Designing an antibody Fv against ribosomal protein eL33A

Our target is the eukaryotic large ribosomal subunit protein eL33A: MAESHRLYVKGKHLSYQRSKRVNNPNVSLIKIEGVATPQDAQFYLGKRIAYVYRASKEVRGSKIRVMWGKVTRTHGNSGVVRATFRNNLPAKTFGASVRIFLYPSNI

Our starting Fv, numbered sequentially along each chain, is: VH: QVQLQQWGAGLLKPSETLSLTCAVYGGSFSHAIYSWIRQPPGKGLEWIGEITDDGTAYYNPSLKSRVTMSVDTSKNQFSLKVSSVTAADTAVYFCARLGLLETDEEVWGKGTTVTVSS VL: QSVLTQPPSASGTPGQRVSISCSGSSSDVRLVHVWWYQQLPGTAPKLLIFLNNRRPSGVPDRFSGSKSGTSASLAISGLRSEDEADYYCAAFDRGLPGPVFGTGTKVTVL

In silico complex, binder last:
Amino acid sequence: MAESHRLYVKGKHLSYQRSKRVNNPNVSLIKIEGVATPQDAQFYLGKRIAYVYRASKEVRGSKIRVMWGKVTRTHGNSGVVRATFRNNLPAKTFGASVRIFLYPSNI
Amino acid sequence: QVQLQQWGAGLLKPSETLSLTCAVYGGSFSHAIYSWIRQPPGKGLEWIGEITDDGTAYYNPSLKSRVTMSVDTSKNQFSLKVSSVTAADTAVYFCARLGLLETDEEVWGKGTTVTVSS
Amino acid sequence: QSVLTQPPSASGTPGQRVSISCSGSSSDVRLVHVWWYQQLPGTAPKLLIFLNNRRPSGVPDRFSGSKSGTSASLAISGLRSEDEADYYCAAFDRGLPGPVFGTGTKVTVL
Repeated sequence: MAESHRLYVKGKHLSYQRSKRVNNPNVSLIKIEGVATPQDAQFYLGKRIAYVYRASKEVRGSKIRVMWGKVTRTHGNSGVVRATFRNNLPAKTFGASVRIFLYPSNI
Repeated sequence: QVQLQQWGAGLLKPSETLSLTCAVYGGSFSHAIYSWIRQPPGKGLEWIGEITDDGTAYYNPSLKSRVTMSVDTSKNQFSLKVSSVTAADTAVYFCARLGLLETDEEVWGKGTTVTVSS
Repeated sequence: QSVLTQPPSASGTPGQRVSISCSGSSSDVRLVHVWWYQQLPGTAPKLLIFLNNRRPSGVPDRFSGSKSGTSASLAISGLRSEDEADYYCAAFDRGLPGPVFGTGTKVTVL
């Protein structure tokens, strides 16, 4: 399969952050491709995240929609990160691909 | 297939404003990041800045005070301005497109040679 | 500004393997993700490797990338005369909004 250049890494929306008995849908857990340690995950703090999906209606000539968010902190010891989105990702997107952009740093 | 065509004034006097434009053909202007990179004669590459299709721009801190980028979505174009040029701004200037969708490829323009006379 | 250091030149005969290093200039530079570009004389740079070791379509598999700690390497196996070019690494430095390019390596095919 041909692979296009990208300034983002692929990630997966795993779940919401959980306390003992309660999900916090404001915070999503993201597994980042190729990141297995919290030390490597720290590189992504502050990076933008996009959930890209296709809608049924065109807006400005495109059916492609983007939900923007950012990586806020590391989570656990396996390289998972926490992210917040301008509009919370819906639960139906568990397992869906997200894109973590490598620039700009610290915003 | 996406292609970029770039143009602008190639000969400037010191203190003038460099203005370059890059147009996108063969693909959507939307959902992409647009960059300018320069290369002084016989030297390496320097990233100048980038702008997304929604107009959000980020600049190399070494140039930030003199650089402005803009988009014109109605013309599928993005532009670079560098104010108060000196001989140090003499370089080949490249535009580039980085698509945000999975099938997009990185595309560079052919370069525009800019010379700032003494 | 952070500097990504490359050797100024490298050379080999056809069929040989040539490697080019890319390293950060300070302890704070992380080479988590590295790009490599090939620039043939008189042309714009062309992407060879992204995300350390991935090839875009159209790039021969004799080009490979690797990363270890704060150092990265581009290897060209089966060197051919058309590989004579300048090669640049690029990476993102913490605190900068865009990529930093390496100092460049001229590869000569003998």

Every structure and change in binding here is a prediction, with nothing measured.

Step 1. Assuming the binder acquires VH E106Y, the complex is predicted to be about as stable as before, so we keep the start. VH Glu106, in CDR-H3, hydrogen-bonds to target His5. Tyrosine loses that bond but still touches His5 and reaches Leu7, which may be an even trade. Throughout, binder residues carry VH or VL, and the rest are the target's.

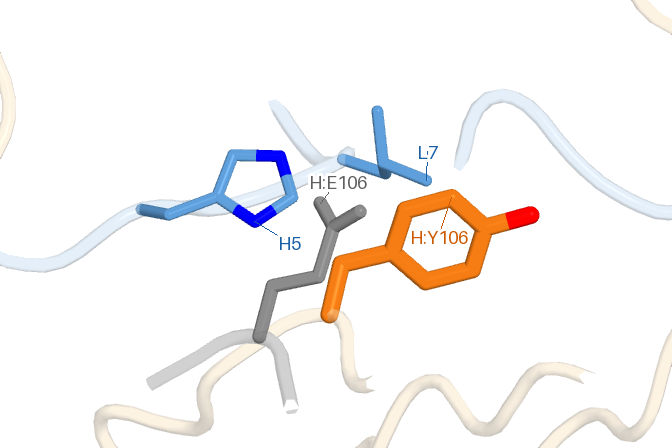
VH E106Y is shown beside target His5 and Leu7, with the old side chain gray, the new one orange and the target residues blue. Here and below, any dashes link polar atoms that lie close in one sampled model; the description keeps to bonds found in a majority of the models.

Step 2. VH Y58T is predicted to be neutral for binding, and we leave it aside. VH Tyr58, in CDR-H2, rests against Pro104, whereas threonine only grazes Ser105. VH Glu50 moves from Tyr103 to Pro104, perhaps covering for the missing ring.

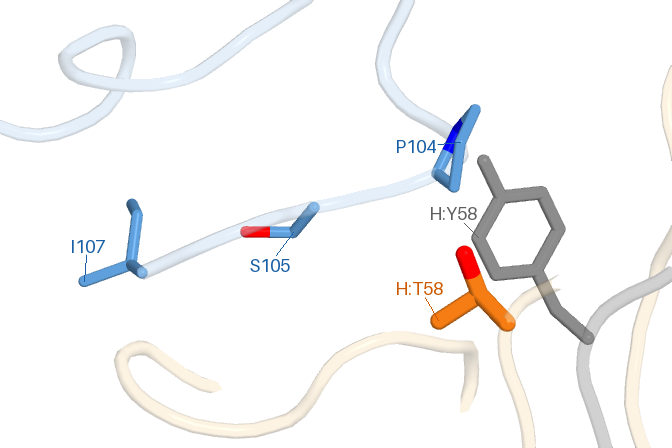
VH Y58T is shown with target Pro104, Ser105 and Ile107.

Step 3. After VL H33Y and VL R94F, predicted binding is better than that of the running best, and we carry both forward. In CDR-L1, tyrosine meets Val9, Phe43, Tyr44 and Leu102 just as histidine does, and keeps the hydrogen bond to Tyr44. In CDR-L3, arginine brushes Ser105, while phenylalanine finds no lasting partner. These contacts do not explain the gain.

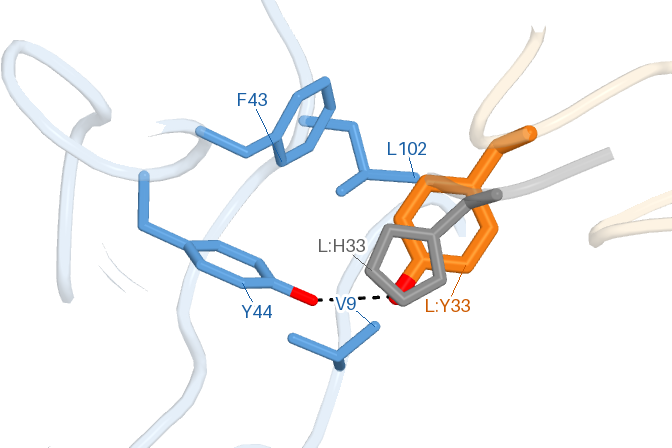
VL H33Y is shown with target Val9, Phe43, Tyr44 and Leu102.

Step 4. If the binder acquires VH T52W, the modelled complex becomes more stable, so the mutation stays. Threonine at this CDR-H2 position touches Pro104. Tryptophan instead spreads across Arg48, Trp68, Phe101 and Tyr103, and VH Asp54 gains a salt bridge to Arg48. A broad ring probably suits this patch because both aromatic rings and arginine offer flat surfaces to lie against.

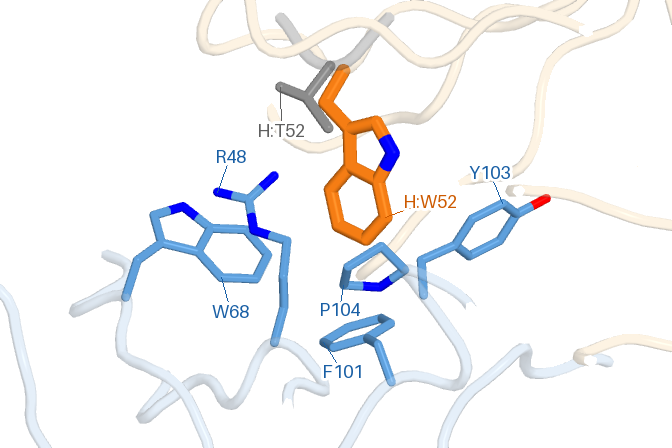
VH T52W is shown with target Arg48, Trp68, Phe101, Tyr103 and Pro104.

Step 5. VH L101Y with VL P97I is predicted to be unfavorable for binding, and we drop both. In CDR-H3, tyrosine meets the same Val52 and Ile64 as leucine, adding bulk without new partners. In CDR-L3, isoleucine touches Asn106 where proline touches Ile107, and VL Asp93 loses a backbone hydrogen bond to Ser105. Either mutation could be responsible.

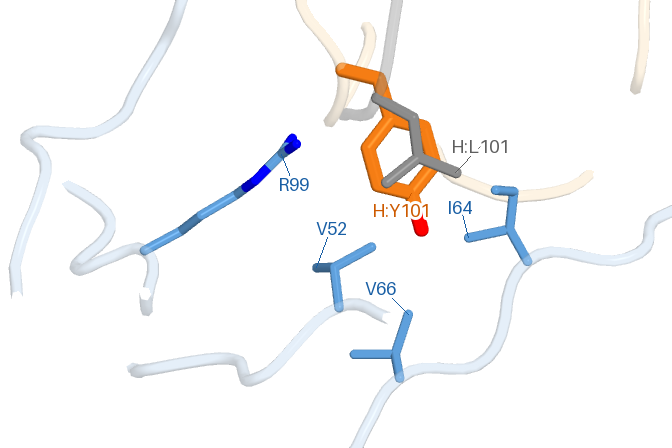
VH L101Y is shown with target Val52, Ile64, Val66 and Arg99.

Step 6. After VH S30D and VH E50Q, computed binding is on par with that of the running best, which stands. Serine and aspartate alike only skim Arg60 from CDR-H1. In CDR-H2, glutamine preserves glutamate's packing and hydrogen bond with Tyr103, suggesting that this contact needs no charge.

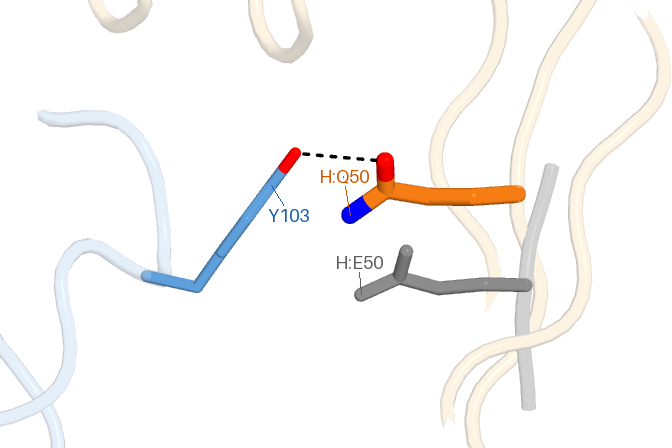
VH E50Q is shown with target Tyr103.

Step 7. Assuming the binder acquires VL V32F and VL F50L, we expect a less stable complex, so neither stays. At VL 32, phenylalanine touches Phe43, as valine does. The framework residue VL Phe50 lies along Glu3, Ser4, His5 and Arg6, but leucine reaches only His5 and Arg6. Reduced coverage of the target's N-terminus may be the cost, despite some new contacts elsewhere.

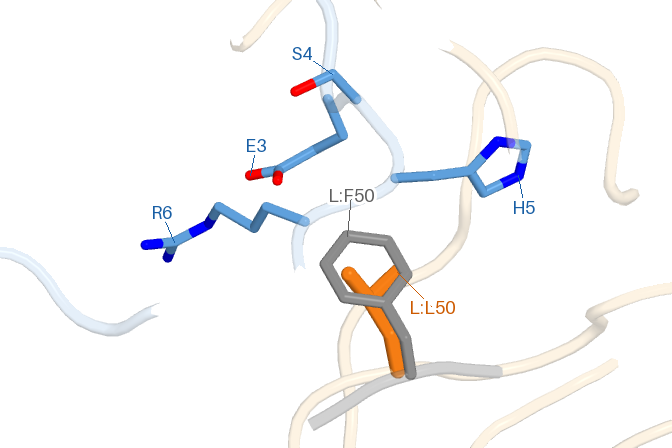
VL F50L is shown with target Glu3, Ser4, His5 and Arg6.

Step 8. VL Y33L is neutral for predicted binding, and we retain tyrosine. Leucine holds on to Leu102 but gives up Phe43 and the hydrogen bond to Tyr44. Meanwhile VL Phe94 reaches Phe43 and VH Ile33 reaches Tyr103, which may compensate. The hydrogen bond itself seems dispensable.

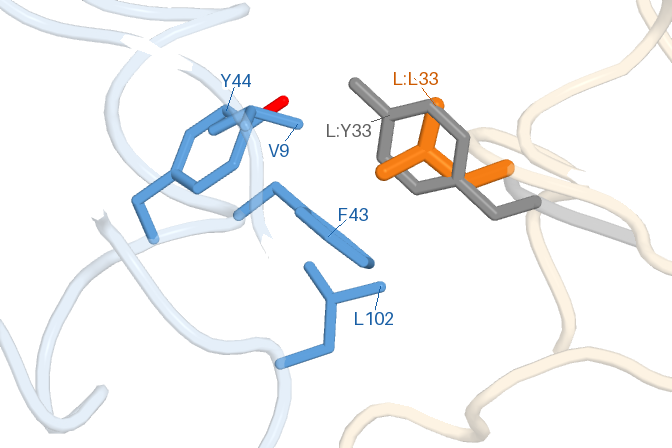
VL Y33L is shown with target Val9, Phe43, Tyr44 and Leu102.

Step 9. After VH D54N and VL P56N, predicted binding is worse than that of the running best, and we discard the pair. The salt bridge from VH Asp54 to Arg48 fades to a faint touch with neutral asparagine. VL 56, in CDR-L2, loses only a marginal contact with Glu3. The missing charge is the likelier cause, although VH His31 also lets go of Ile64.

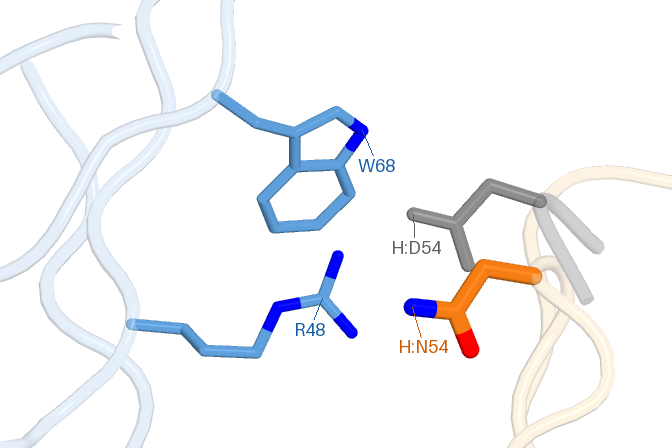
VH D54N is shown with target Arg48 and Trp68.

Step 10. If the binder acquires VH Y58V and VL G98S, the modelled complex is less stable, so we keep neither. Valine only skims Pro104 and Ile107 where tyrosine rests on Pro104. Serine in CDR-L3 loses glycine's faint contacts with Tyr103 and Ser105. The binder also shifts on the target, and VH Trp52 leaves Phe101. Since threonine is tolerated at VH 58 in step 2, losing the ring may not be the whole explanation.

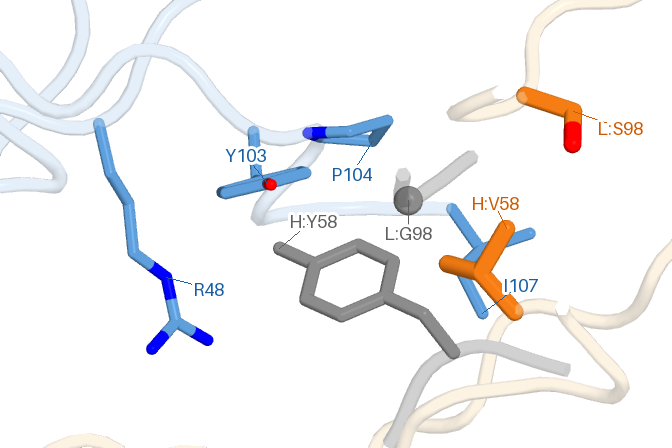
VH Y58V and VL G98S are shown with target Arg48, Tyr103, Pro104 and Ile107.

Step 11. VH L100I with VL D93G is predicted to be favorable for binding, and both join the running best. In CDR-H3, isoleucine keeps leucine's contacts with Trp68 and Phe101, though this model lacks the backbone hydrogen bond to Arg99. In CDR-L3, glycine gives up aspartate's salt bridge to Lys47 and backbone bond to Ser105, and now only grazes Phe43. Nearby, however, VL Tyr33 settles against Tyr44, VL Phe92 against Phe43 and VL Phe94 against Gln42. Removing a side chain may let these rings fit better, but neither mutation is tested alone.

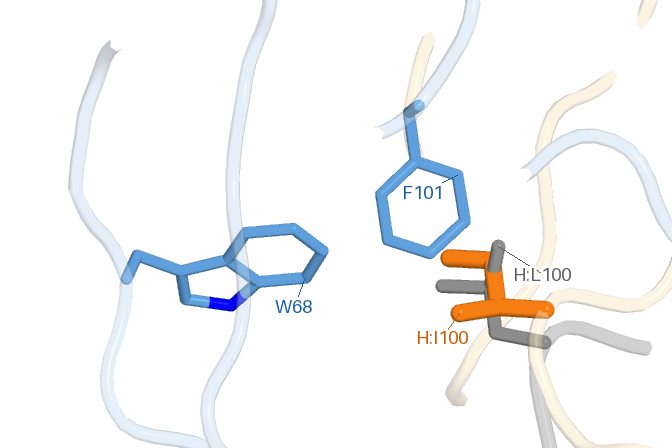
VH L100I is shown with target Trp68 and Phe101.

Step 12. After VL R30W and VL G93A, computed binding falls below that of the running best, which stands. In CDR-L1, tryptophan trades arginine's salt bridge to Asp40 for contact with Phe43. Alanine brushes Ser105 instead of Phe43, while VL Phe92 loses Phe43 and VL Phe94 loses both Gln42 and Phe43. The lost charge pair and the disturbed rings could each contribute.

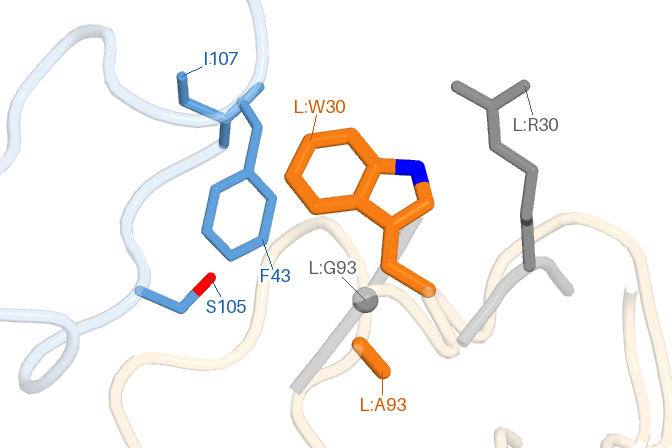
VL R30W and VL G93A are shown with target Phe43, Ser105 and Ile107, with the old binder laid onto the new pose.

Step 13. Assuming the binder acquires VL F50E and VL L51Q, the complex is predicted to be less stable, and we drop both. Glutamate makes a salt bridge to Arg6 but abandons phenylalanine's contacts with Glu3, Ser4 and His5. Where leucine touches only Arg6, glutamine spans Ser4 to Arg6 and hydrogen-bonds to the backbone. Yet VL Leu47 loses His5, and VL Arg54 loses its salt bridge to Glu3. The new polar bonds apparently do not repay what they displace.

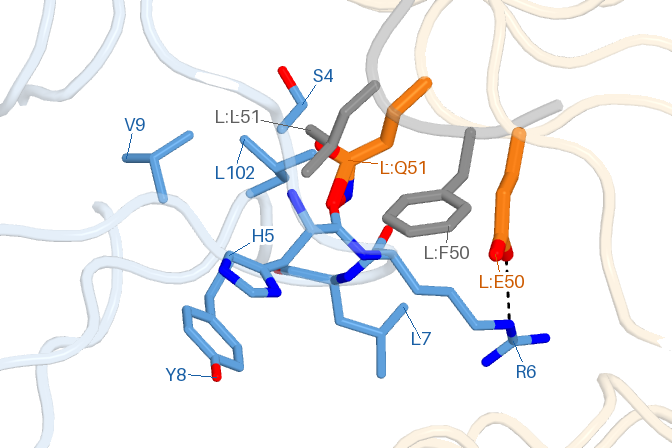
VL F50E and VL L51Q are shown with target Ser4 through Val9 and Leu102.

Step 14. VH L98N is favorable for predicted binding, and we carry it forward. Asparagine at this CDR-H3 position keeps leucine's contact with Leu7 and adds a hydrogen bond to His5. An amide of similar size probably suits a spot where polar and hydrophobic side chains meet. Elsewhere, VH Trp47 takes over Tyr103 from VH Trp52, VH Ile33 gains Phe101, and VH Tyr58 gains Arg48.

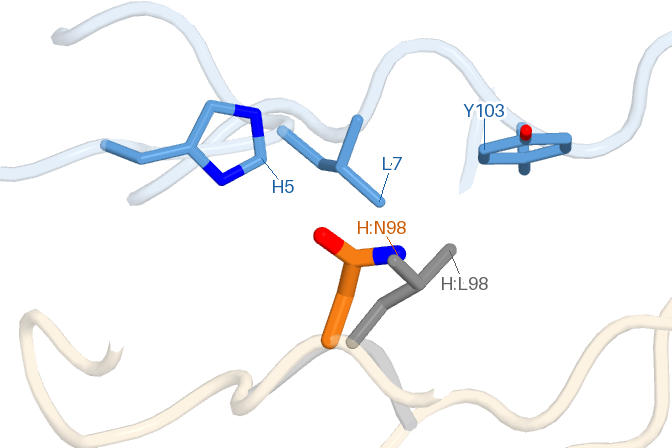
VH L98N is shown with target His5, Leu7 and Tyr103.

Step 15. After VH W52N, predicted binding is worse than that of the running best, so tryptophan stays. Its ring covers Arg48, Trp68 and Phe101, whereas asparagine scarcely reaches Arg48. The salt bridge from VH Asp54 to Arg48 also goes, suggesting that the ring helps position that arginine.

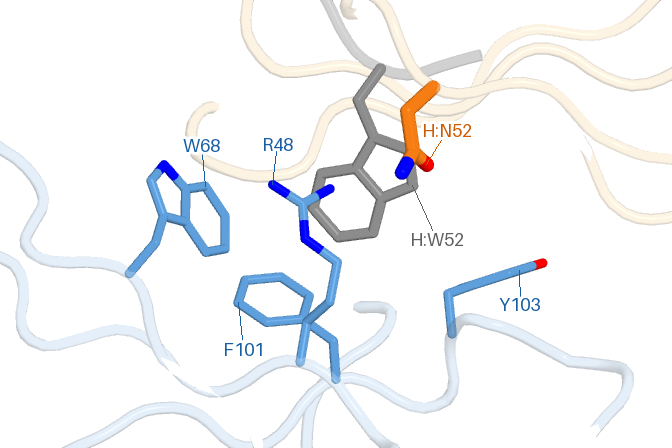
VH W52N is shown with target Arg48, Trp68, Phe101 and Tyr103.

Step 16. If the binder acquires VL R54E and VL G93L, the modelled complex is far less stable, and we discard both. VL Arg54, in CDR-L2, pairs with Glu3 despite lying near Arg6. Glutamate holds neither, perhaps because Glu3 repels it. Leucine at VL 93 loses glycine's light touch on Phe43 and finds no steady partner, and VH Asn98 loses its bond to His5. We cannot separate the charge reversal from the added bulk.

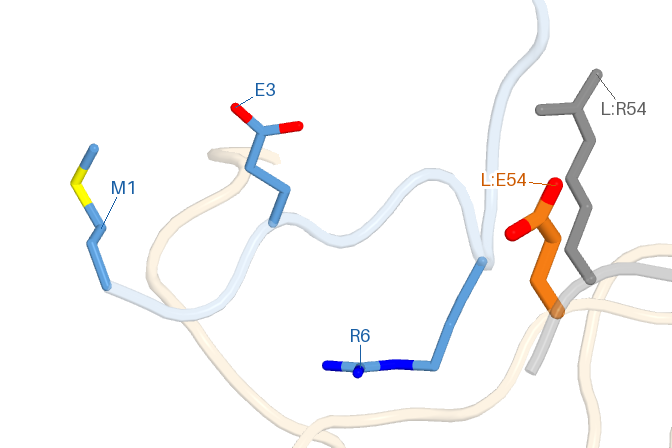
VL R54E is shown with target Met1, Glu3 and Arg6.

Step 17. VH W52D with VL F92A is predicted to be strongly unfavorable for binding, so neither stays. Aspartate forms a salt bridge to Arg48, but VH Asp54 loses its own, and tryptophan's contacts with Trp68 and Phe101 vanish. In CDR-L3, alanine keeps Phe43 but cannot reach Leu102 or Tyr103. Stripping rings from both chains probably leaves much of this hydrophobic surface poorly covered.

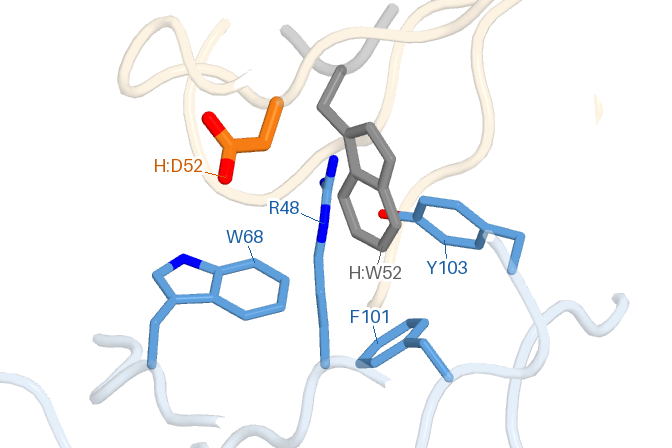
VH W52D is shown with target Arg48, Trp68, Phe101 and Tyr103.

Step 18. After VL F92A alone, predicted binding is worse than that of the running best, and we retain phenylalanine. Alanine again keeps Phe43 and loses Leu102 and Tyr103, and VH Trp47 also leaves Tyr103. The loss is smaller than in step 17, suggesting that both mutations contribute there.

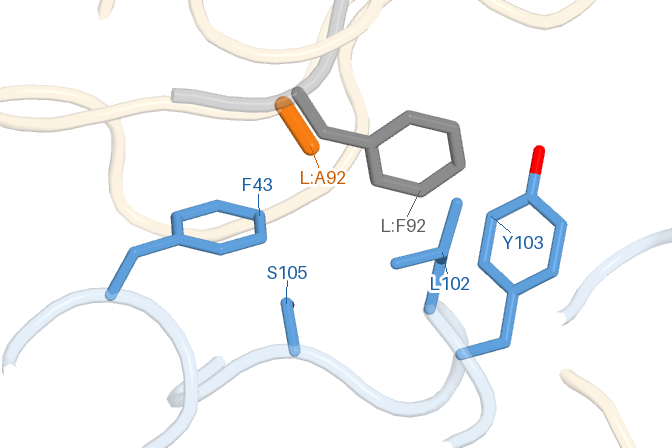
VL F92A is shown with target Phe43, Leu102, Tyr103 and Ser105.

The overall best is the design from step 14, which is predicted to bind far better than the start. It carries VH T52W, L98N and L100I, together with VL H33Y, D93G and R94F.

Its sequence is: VH: QVQLQQWGAGLLKPSETLSLTCAVYGGSFSHAIYSWIRQPPGKGLEWIGEIWDDGTAYYNPSLKSRVTMSVDTSKNQFSLKVSSVTAADTAVYFCARNGILETDEEVWGKGTTVTVSS VL: QSVLTQPPSASGTPGQRVSISCSGSSSDVRLVYVWWYQQLPGTAPKLLIFLNNRRPSGVPDRFSGSKSGTSASLAISGLRSEDEADYYCAAFGFGLPGPVFGTGTKVTVL

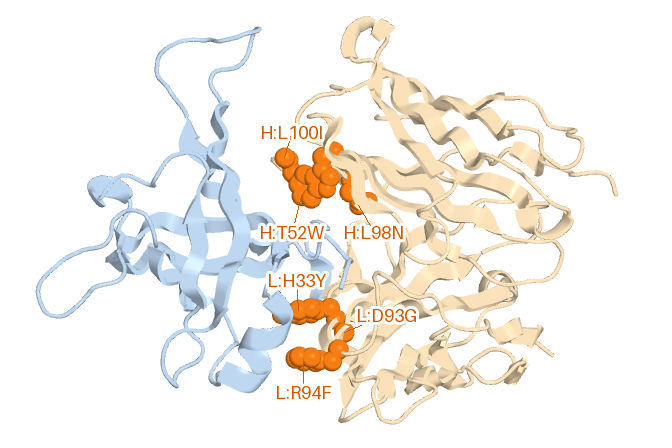
The whole final complex is shown with the target pale blue, the binder pale orange and the side chains that differ from the start as orange spheres.

So what does this target want? The predictions favor aromatic cover for its hydrophobic surface: tryptophan at VH 52 over Arg48, Trp68 and Phe101, and phenylalanine at VL 92 over Phe43, Leu102 and Tyr103. They also favor a compact hydrogen-bonding asparagine at VH 98, beside His5 and Leu7. Single mutations support each of these choices.

The evidence from paired mutations is less certain. It favors keeping the salt bridges from VH Asp54 to Arg48, VL Arg30 to Asp40 and VL Arg54 to Glu3. It also points to a ring at VL 50 along the target's N-terminus, aliphatic side chains at VH 100 and 101, and glycine at VL 93. There appears to be some latitude at VH 50, 58 and 106 and at VL 33.

The predictions argue against shrinking the key rings, removing or reversing the paired charges, and adding a side chain at VL 93. Above all, they favor a new polar bond when it preserves the existing packing, and disfavor variants that give up an aromatic ring to gain a salt bridge.